# Designing a minibinder for Rpo11

The target is DNA-directed RNA polymerase subunit Rpo11 from Nitrososphaerota.

Target sequence: MNAEVISSEPKEISISVTETDIGVLYIIQHELLKASNVDFAGVIVKHPLTNECWMRINSSSKPLTEVKKSAESAIKMADEFKQLFSSKLG

Starting binder sequence: DDEEDLSSILSTLMSAFDEVLEDALEDAEDPDEREERIDRMEDIMDSLRERVEEESAGGDPDAFRALARLERREAYFRRRLEKLREQ

Predicted starting complex, target first:
């Protein structure tokens, strides 16, 4: 997986992500929209055949920090699913 | 380096979600047992969705956002399980 910053402004960032499942980006998008200082979080499929996706985030402060925080929160939630399956599948 | 940090965190996230599936299927070596395990995982997710939908039936905006977050994680797992089932 490779992430590149396409553009970076004080309150707006656009990133390109390759070699990933788009579902990962949708998970991050929904975590971002939890934050009251995030005004916009979008996922755009640029090239379906090359699997290139963009994310655009508008935040009142430090959009890159918000992306990192959202990814960390989603990692914690993966552990919750791991425990769910472990308990139910036995 | 912001790009390197971001790539690392996103890779960690994808690995964390894939480990959920790998752990759940680790001891299902037989193809028939593997398919049964995948079916059970989908049933577990269906049950979780039903419970969250009941809790959010009151129209609470926070409950709607929680449901949307669950749906994205569930959709990710269902796509990955379908690919594994085809192997």
């Amino acid at each position: 997986m490779n992430a590149e910053v396409i553009s970076s402004e004080p309150k707006e960032i656009s990133i390109s992500v390759t070699e990933t499942d788009i579902g990962v980006l949708y998970i991050i998008q929904h975590e971002l929209l939890k934050a009251s200082n995030v005004d916009f979080a979008g996922v755009i499929v640029k090239h379906p055949l090359t699997n290139e996706c963009w994310m655009r985030i508008n935040s009142s402060s430090k959009p890159l920090t918000e992306v990192k925080k959202s990814a960390e929160s989603a990692i914690k939630m993966a552990d919750e699913f791991k425990q769910l399956f472990s308990s139910k599948l036995g | 380096d912001d790009e390197e940090d971001l790539s690392s965190i996103l890779s960690t996230l994808m690995s964390a979600f894939d480990e959920v599936l790998e752990d759940a299927l680790e001891d299902a070596e037989d193809p028939d047992e593997r398919e049964e395990r995948i079916d059970r995982m989908e049933d577990i997710m269906d049950s979780l969705r039903e419970r969250v939908e009941e809790e959010s039936a009151g129209g609470d905006p926070d409950a709607f956002r929680a449901l949307a977050r669950l749906e994205r994680r569930e959709a990710y797992f269902r796509r990955r399980l379908e690919k594994l089932r085809e192997q």

All structures and outcomes here are computed rather than measured, with each effect drawn from a comparison of predicted interfaces.

## 1. E3L+L70D

Q: Does swapping E3L+L70D into the binder do anything to predicted binding?

A: Not really, so the starting design remains the incumbent. Binder L3 still touches target V5 but loses glutamate's hydrogen bond to its backbone. Binder D70 gives up leucine's contact with target F81 and sits near the like-charged target E31. New hydrogen bonds from binder R72 to target Y26 and Q29 may offset these costs.

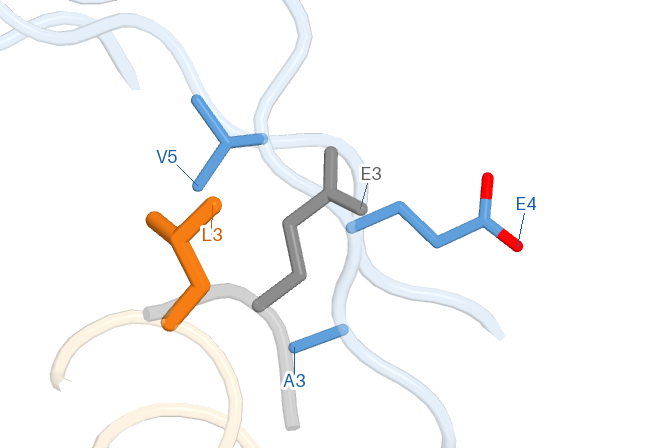
E3L beside target A3, E4 and V5, with the old side chain gray, the new one orange and target residues blue. Only one of the repeated predictions is pictured each time, with dashes for its possible hydrogen bonds; only those that persist from model to model count as bonds in the text.

## 2. I9Y+V20F+Y76H

Q: Which word fits the predicted binding of I9Y+V20F+Y76H: stronger or weaker?

A: Weaker, by far. The mutant has no reliable placement, leaving only the old contacts as clues. Binder I9 lies against target K68 and A71, and binder V20 among target A78, F81, K82 and F85, where rings may be too bulky. Histidine may also cover target V24 and I27 less well than binder Y76 does.

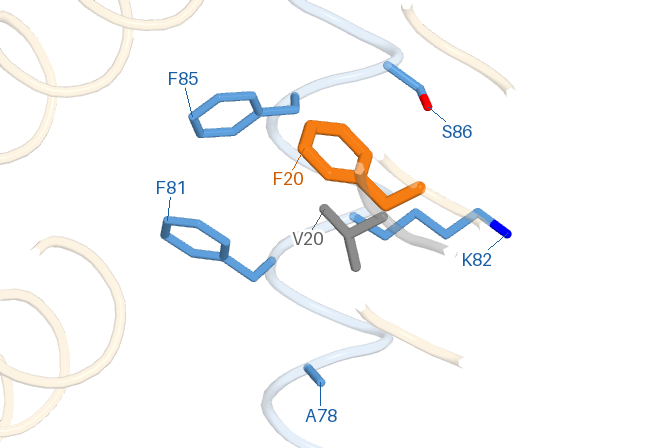
V20F among target A78, F81, K82 and F85.

## 3. D30S+R40I+R72F

Q: Is D30S+R40I+R72F expected to strengthen binding?

A: No, it stays about the same, and the incumbent is kept. Binder F72 adds target I27 to arginine's contacts with target Y26 and H30, while binder I40 loses a hydrogen bond to the backbone of target K88. These effects may cancel. Binder position 30, in a loop, makes no lasting contact.

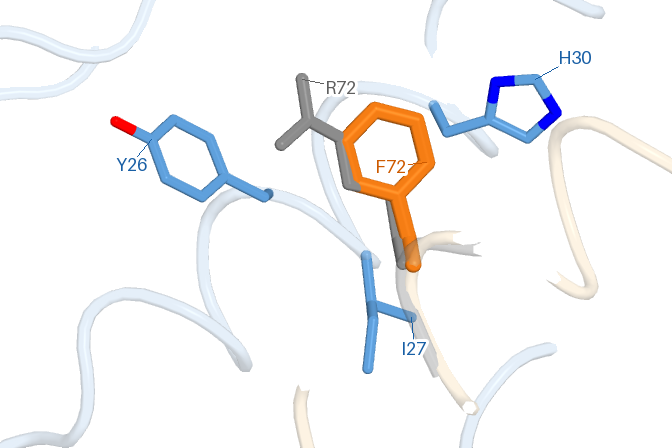
R72F beside target Y26, I27 and H30.

## 4. D5V+L6A+Y76L

Q: Which better describes D5V+L6A+Y76L: a stronger predicted binder than the incumbent, or a weaker one?

A: A much weaker one, whose position on the target is uncertain. Valine cannot form the salt bridge from binder D5 to target K68, and alanine is probably too short to replace binder L6 against target A3, I15 and L64. Binder position 76 also loses its ring, so the blame cannot be assigned.

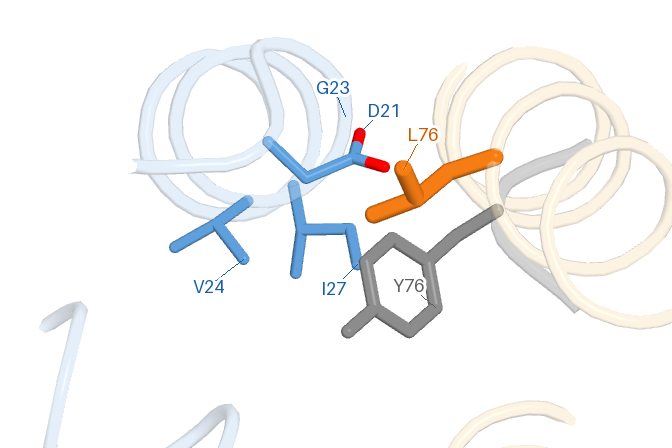
Y76L, overlaid on the incumbent's pose, near target D21, G23, V24 and I27.

## 5. I9V+S11Y+L48I

Q: Should I9V+S11Y+L48I be considered a predicted downgrade from the incumbent?

A: Yes, a downgrade. Binder V9 still meets target K68 and A71, but with a smaller side chain, and binder position 48 shifts from target F81 to L84. Binder Y11, like the serine it replaces, only grazes target M1. Looser hydrophobic packing is a plausible cause.

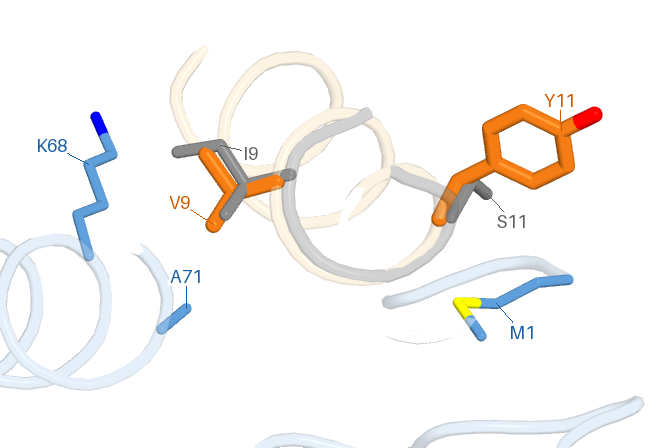
I9V and S11Y with target M1, K68 and A71.

## 6. I44L+Y76G+R80F

Q: Is I44L+Y76G+R80F neutral as far as modelled binding goes?

A: No, it is highly detrimental, and no dependable complex emerges. Glycine removes the binder ring covering target G23, V24 and I27, and tends to destabilize helices. I44L reshapes a side chain fitted against target L84, F85, K88 and L89, so it may contribute too. Binder R80 has no regular partner to lose.

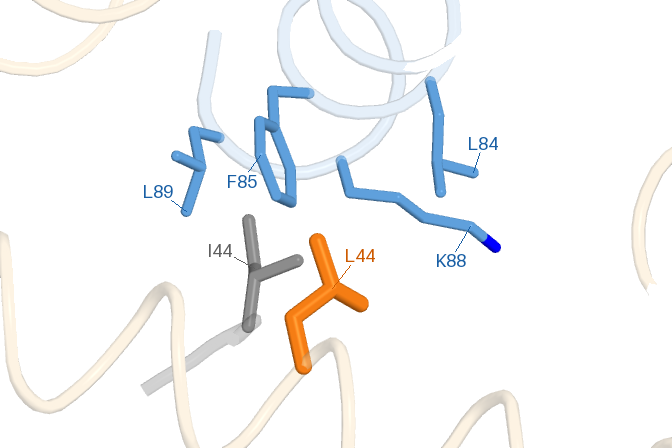
I44L beside target L84, F85, K88 and L89.

## 7. E3Y+F77K+R79D

Q: Does E3Y+F77K+R79D affect predicted binding at all?

A: Yes, it weakens it greatly, and the new contacts cannot be read with confidence. F77K puts a charge where the binder rests on the hydrophobic ring of target F81. R79D replaces the salt bridge partner of target D21 with a charge that could repel it.

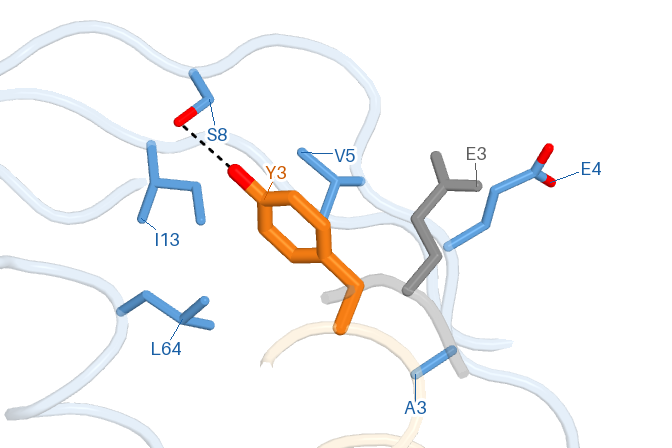
E3Y near target E4, V5, S8 and L64.

## 8. L13K+L70V+F77L

Q: Stronger or weaker: which is the prediction for L13K+L70V+F77L?

A: Much weaker, with no trustworthy binding arrangement. Binder L13 sits among target V24, I28, A74 and I75, a nonpolar patch where burying lysine is probably costly. The other swaps both shrink binder side chains that touch target F81.

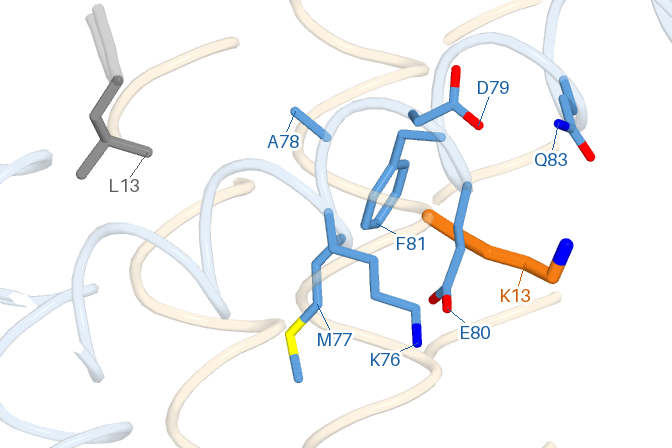
L13K, overlaid on the incumbent's pose, with target M77, A78, E80 and F81.

## 9. E3Y+D5Q+R79N

Q: Does E3Y+D5Q+R79N strengthen computed binding?

A: No, it stays about level, and the starting design is still the incumbent. Binder Y3 trades a hydrogen bond with target V5 for one with target S8 and reaches target L64. Binder Q5 holds target K68 by a hydrogen bond instead of a salt bridge, while binder N79 merely brushes target D21. Both lost bridges seem dispensable here, perhaps because others form, including one from binder E19 to target K82.

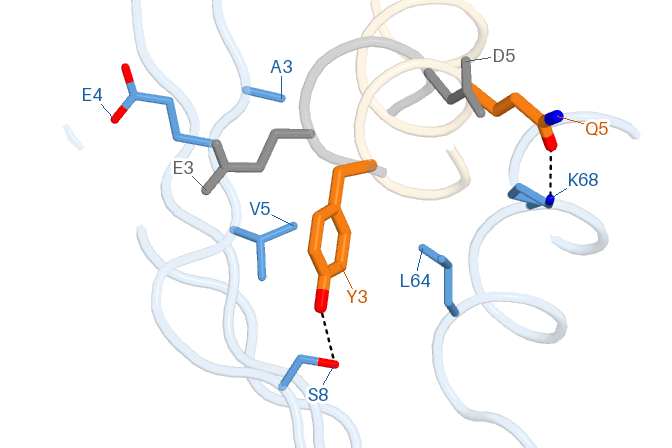
E3Y and D5Q with target V5, S8, L64 and K68.

## 10. D1S+L13A+F17L

Q: Is D1S+L13A+F17L modelled as a stronger binder than the incumbent, or a weaker one?

A: A stronger one, and it becomes the incumbent. Binder A13 retains only target I75 from leucine's contacts, but binder L17 picks up target V24 while keeping I27 and A78. Smaller nonpolar side chains may let the first helix settle closer, which would fit the new hydrogen bond from binder S11 to the backbone of target M1. Binder position 1 has no consistent contact either way.

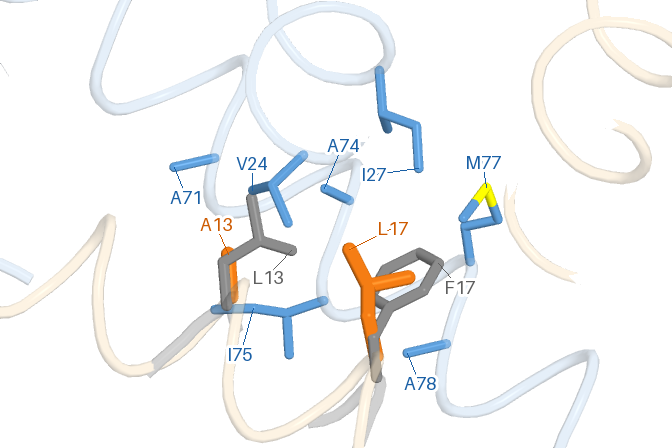
L13A and F17L facing target V24, I27, I75 and A78.

## 11. M14Q+R72F

Q: Do the predictions make M14Q+R72F a downgrade from the incumbent?

A: No, an upgrade, and both swaps are carried forward. Binder Q14 keeps methionine's contacts with target M1, T20 and V24, and adds a hydrogen bond to that threonine. Binder F72 again extends to the nonpolar target I27. R72F also appears in the neutral mutant 3, so the gain may come from M14Q or depend on the surrounding swaps.

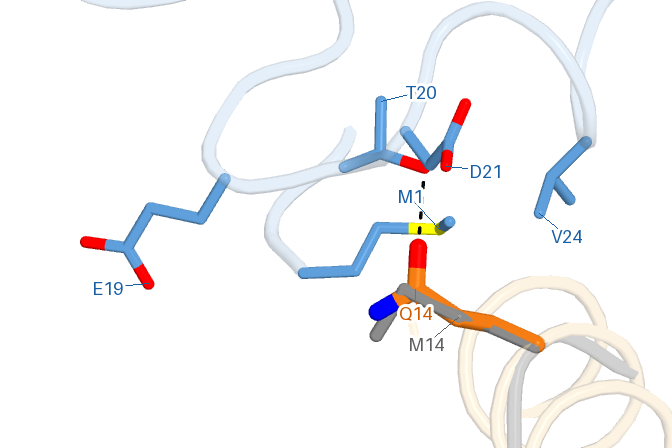
M14Q beside target M1, T20 and V24.

## 12. F72M+R79Q+R80Y

Q: Is F72M+R79Q+R80Y a neutral change for predicted binding?

A: No, it is very harmful. Binder M72 keeps target Y26 and H30 but loses I27, and binder Q79 forfeits the salt bridge to target D21. Binder Y80, like arginine, hardly reaches that aspartate. Since mutant 9 tolerates losing the same bridge, the missing ring at binder position 72 is a reasonable suspect, though it is not tested alone.

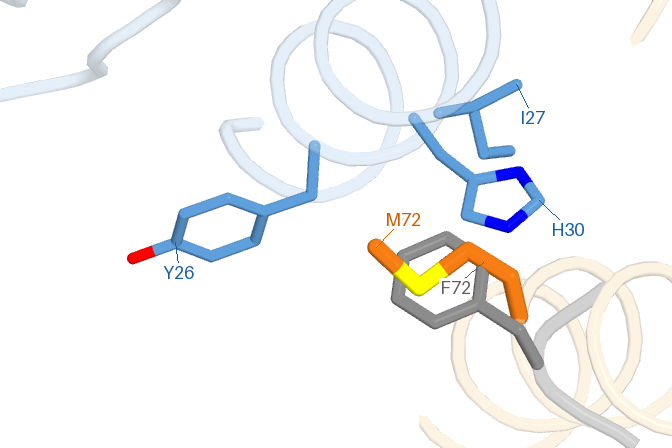
F72M against target Y26, I27 and H30.

## 13. D2L+D23M+F64M

Q: Does D2L+D23M+F64M make any difference to modelled binding?

A: Yes, it strengthens it, giving a new incumbent. Binder L2 offers target L64 a hydrophobic partner in place of an acid, and binder M23 lies along target K82, which aspartate only skims. Better nonpolar contact may outweigh the lost salt bridge between binder D5 and target K68. Binder position 64 makes no steady contact before or after.

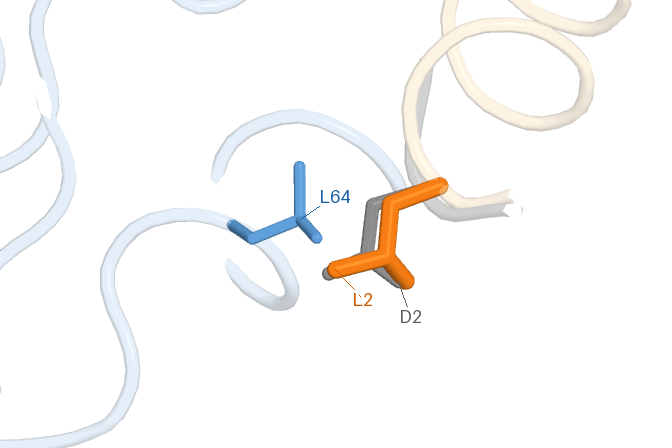
D2L next to target L64.

## 14. R65A+A75I+F77Y

Q: Which word suits the expected binding of R65A+A75I+F77Y: stronger or weaker?

A: Weaker, by a wide margin. Binder Y77 keeps target F81 but loses target M77, perhaps because its hydroxyl suits this nonpolar spot poorly. Binder F72 also slips off target I27. Binder positions 65 and 75 do not engage the target, though either swap could act indirectly through the third helix.

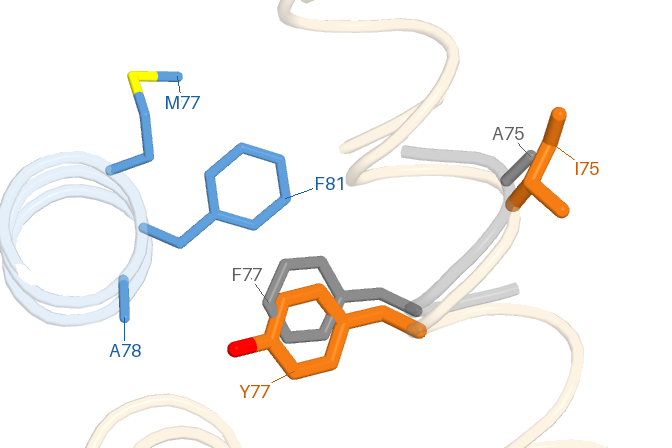
F77Y and A75I with target M77, A78 and F81.

## 15. P61K+R73L+Y76F

Q: Is P61K+R73L+Y76F predicted to tighten the binder's hold on the target?

A: No, binding gets weaker. Binder L73 gains target I27 and avoids the like charge of target K34, but sacrifices arginine's salt bridge to target E31. Binder F76 keeps tyrosine's neighbours, and binder K61 stays clear of the target. The lost bridge may matter, although binder R69 takes it over; so may the separation of binder F72 from target I27.

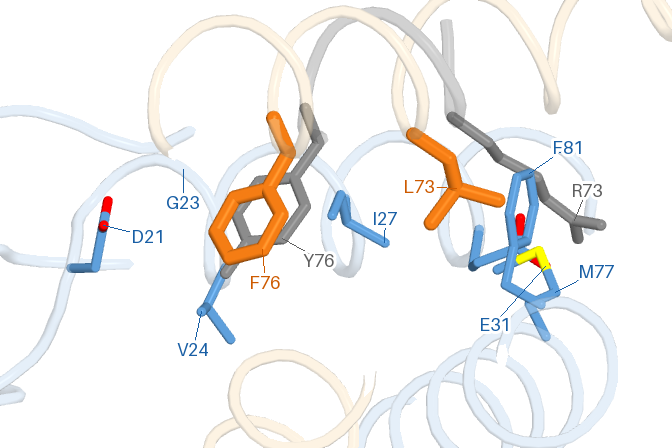
R73L and Y76F with target V24, I27, E31, M77 and F81.

## 16. S7Q+D18E

Q: Is S7Q+D18E better described as a stronger or a weaker predicted binder than the incumbent?

A: Neither; it is about equivalent and is not kept. Binder Q7 preserves serine's hydrogen bond to the backbone of target A3 and adds one to target M1, while binder position 18 remains without a partner. The extra bond may only repay the cost of ordering a longer side chain.

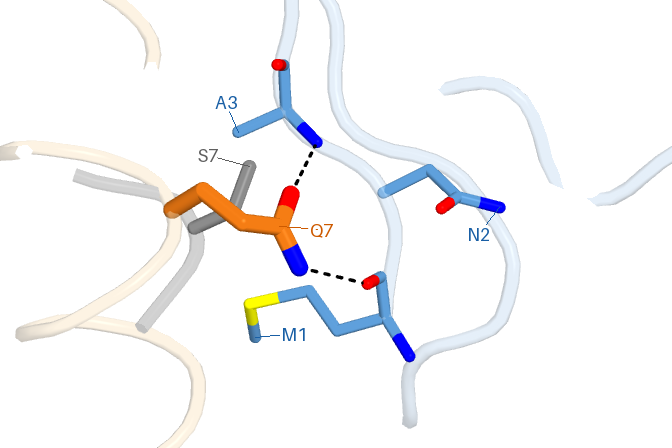
S7Q alongside target M1, N2 and A3.

## 17. E3L+L10M+I44L

Q: Should E3L+L10M+I44L count as a step down in computed binding?

A: Yes, a large one. Binder L3 lets go of target E4 and V5, and binder L44 loses target L84 and L89. Binder M10 adds target I15 to its contacts with target M1 and I28. E3L is tolerated in mutant 1, which points toward the altered branching at binder position 44 or the longer side chain at 10.

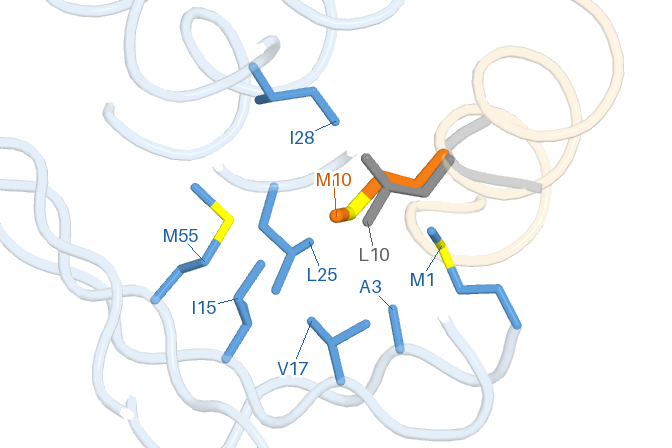
L10M among target M1, I15, V17 and I28.

## 18. L6I+E19R+F72P

Q: Is L6I+E19R+F72P expected to be neutral for binding?

A: No, it is strongly detrimental. Binder P72 loses target Y26 and I27, keeping only H30, and proline probably distorts the third helix. E19R ends the salt bridge with target K82. Binder I6 exchanges target V67 for A3 and I15, with an effect that cannot be separated from the others.

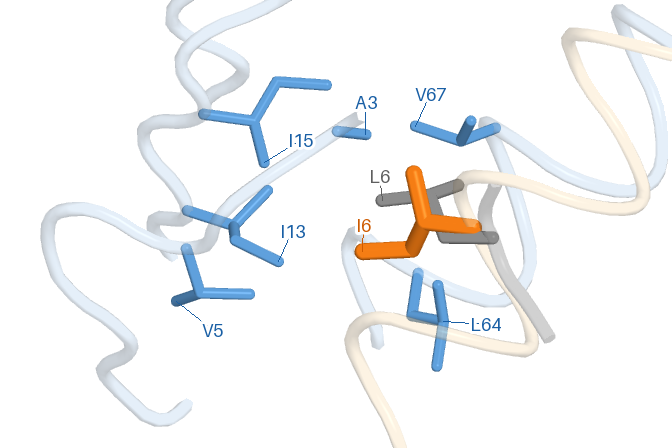
L6I among target A3, I15, L64 and V67.

## 19. E71R+A75I

Q: Does E71R+A75I do anything to predicted binding?

A: Yes, it weakens it sharply. Neither position has a steady target contact, so direct contacts do not explain the result. Nearby, binder R73 loses target E31, binder E74 loses target F81 and binder F77 loses target M77, suggesting a shifted third helix. A75I is shared with mutant 14, making it suspect but unproven.

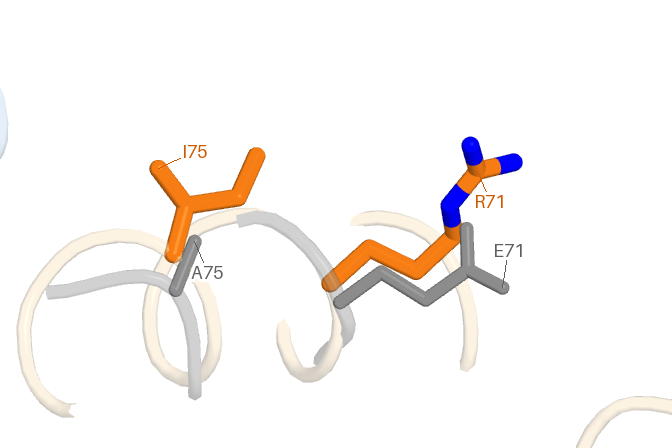
E71R and A75I on the binder, with no target residue near enough to draw.

## The resulting design

Mutant 13 is the best overall and is predicted to bind far better than the start. It carries D1S+D2L+L13A+M14Q+F17L+D23M+F64M+R72F.

Final binder sequence: SLEEDLSSILSTAQSALDEVLEMALEDAEDPDEREERIDRMEDIMDSLRERVEEESAGGDPDAMRALARLEFREAYFRRRLEKLREQ

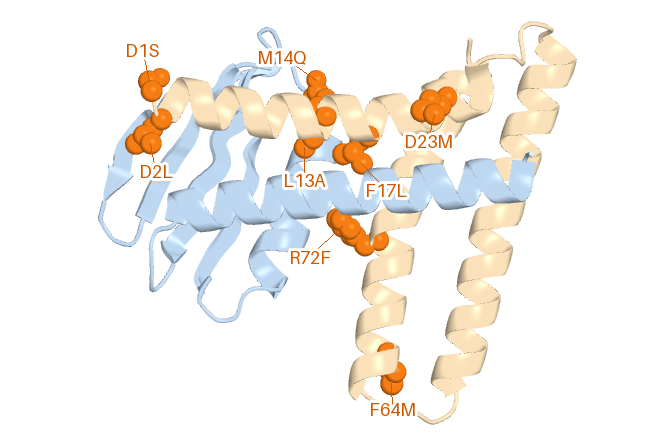
The whole final complex, with the target pale blue, the binder pale orange and side chains that differ from the start as orange spheres.

## What this target wants from a binder

The predictions favor a broad hydrophobic face with polar contacts around it, though every preference is inferred from swaps made in groups. On the binder's first helix, they favor modest side chains, A13 and L17, facing target V24, I27, A71 and A78. Binder L2 and L6 cover target L64, binder Q14 hydrogen-bonds to target T20, and binder E19 and M23 meet target K82. Binder V20, M41, I44 and M45 form a nonpolar cluster around target F85.

On the third helix, they favor rings: binder F72 against target Y26, I27 and H30, binder Y76 over target G23 and V24, and binder F77 against target M77 and F81. Binder R73 supplies a positive partner for target E31.

The predictions argue against lysine at binder positions 13 or 77, rings at 9 or 20, glycine or proline in the third helix, and replacing its contacting aromatics. Even the mild-looking I44L, A75I and F77Y appear only in mutants predicted to bind far more weakly.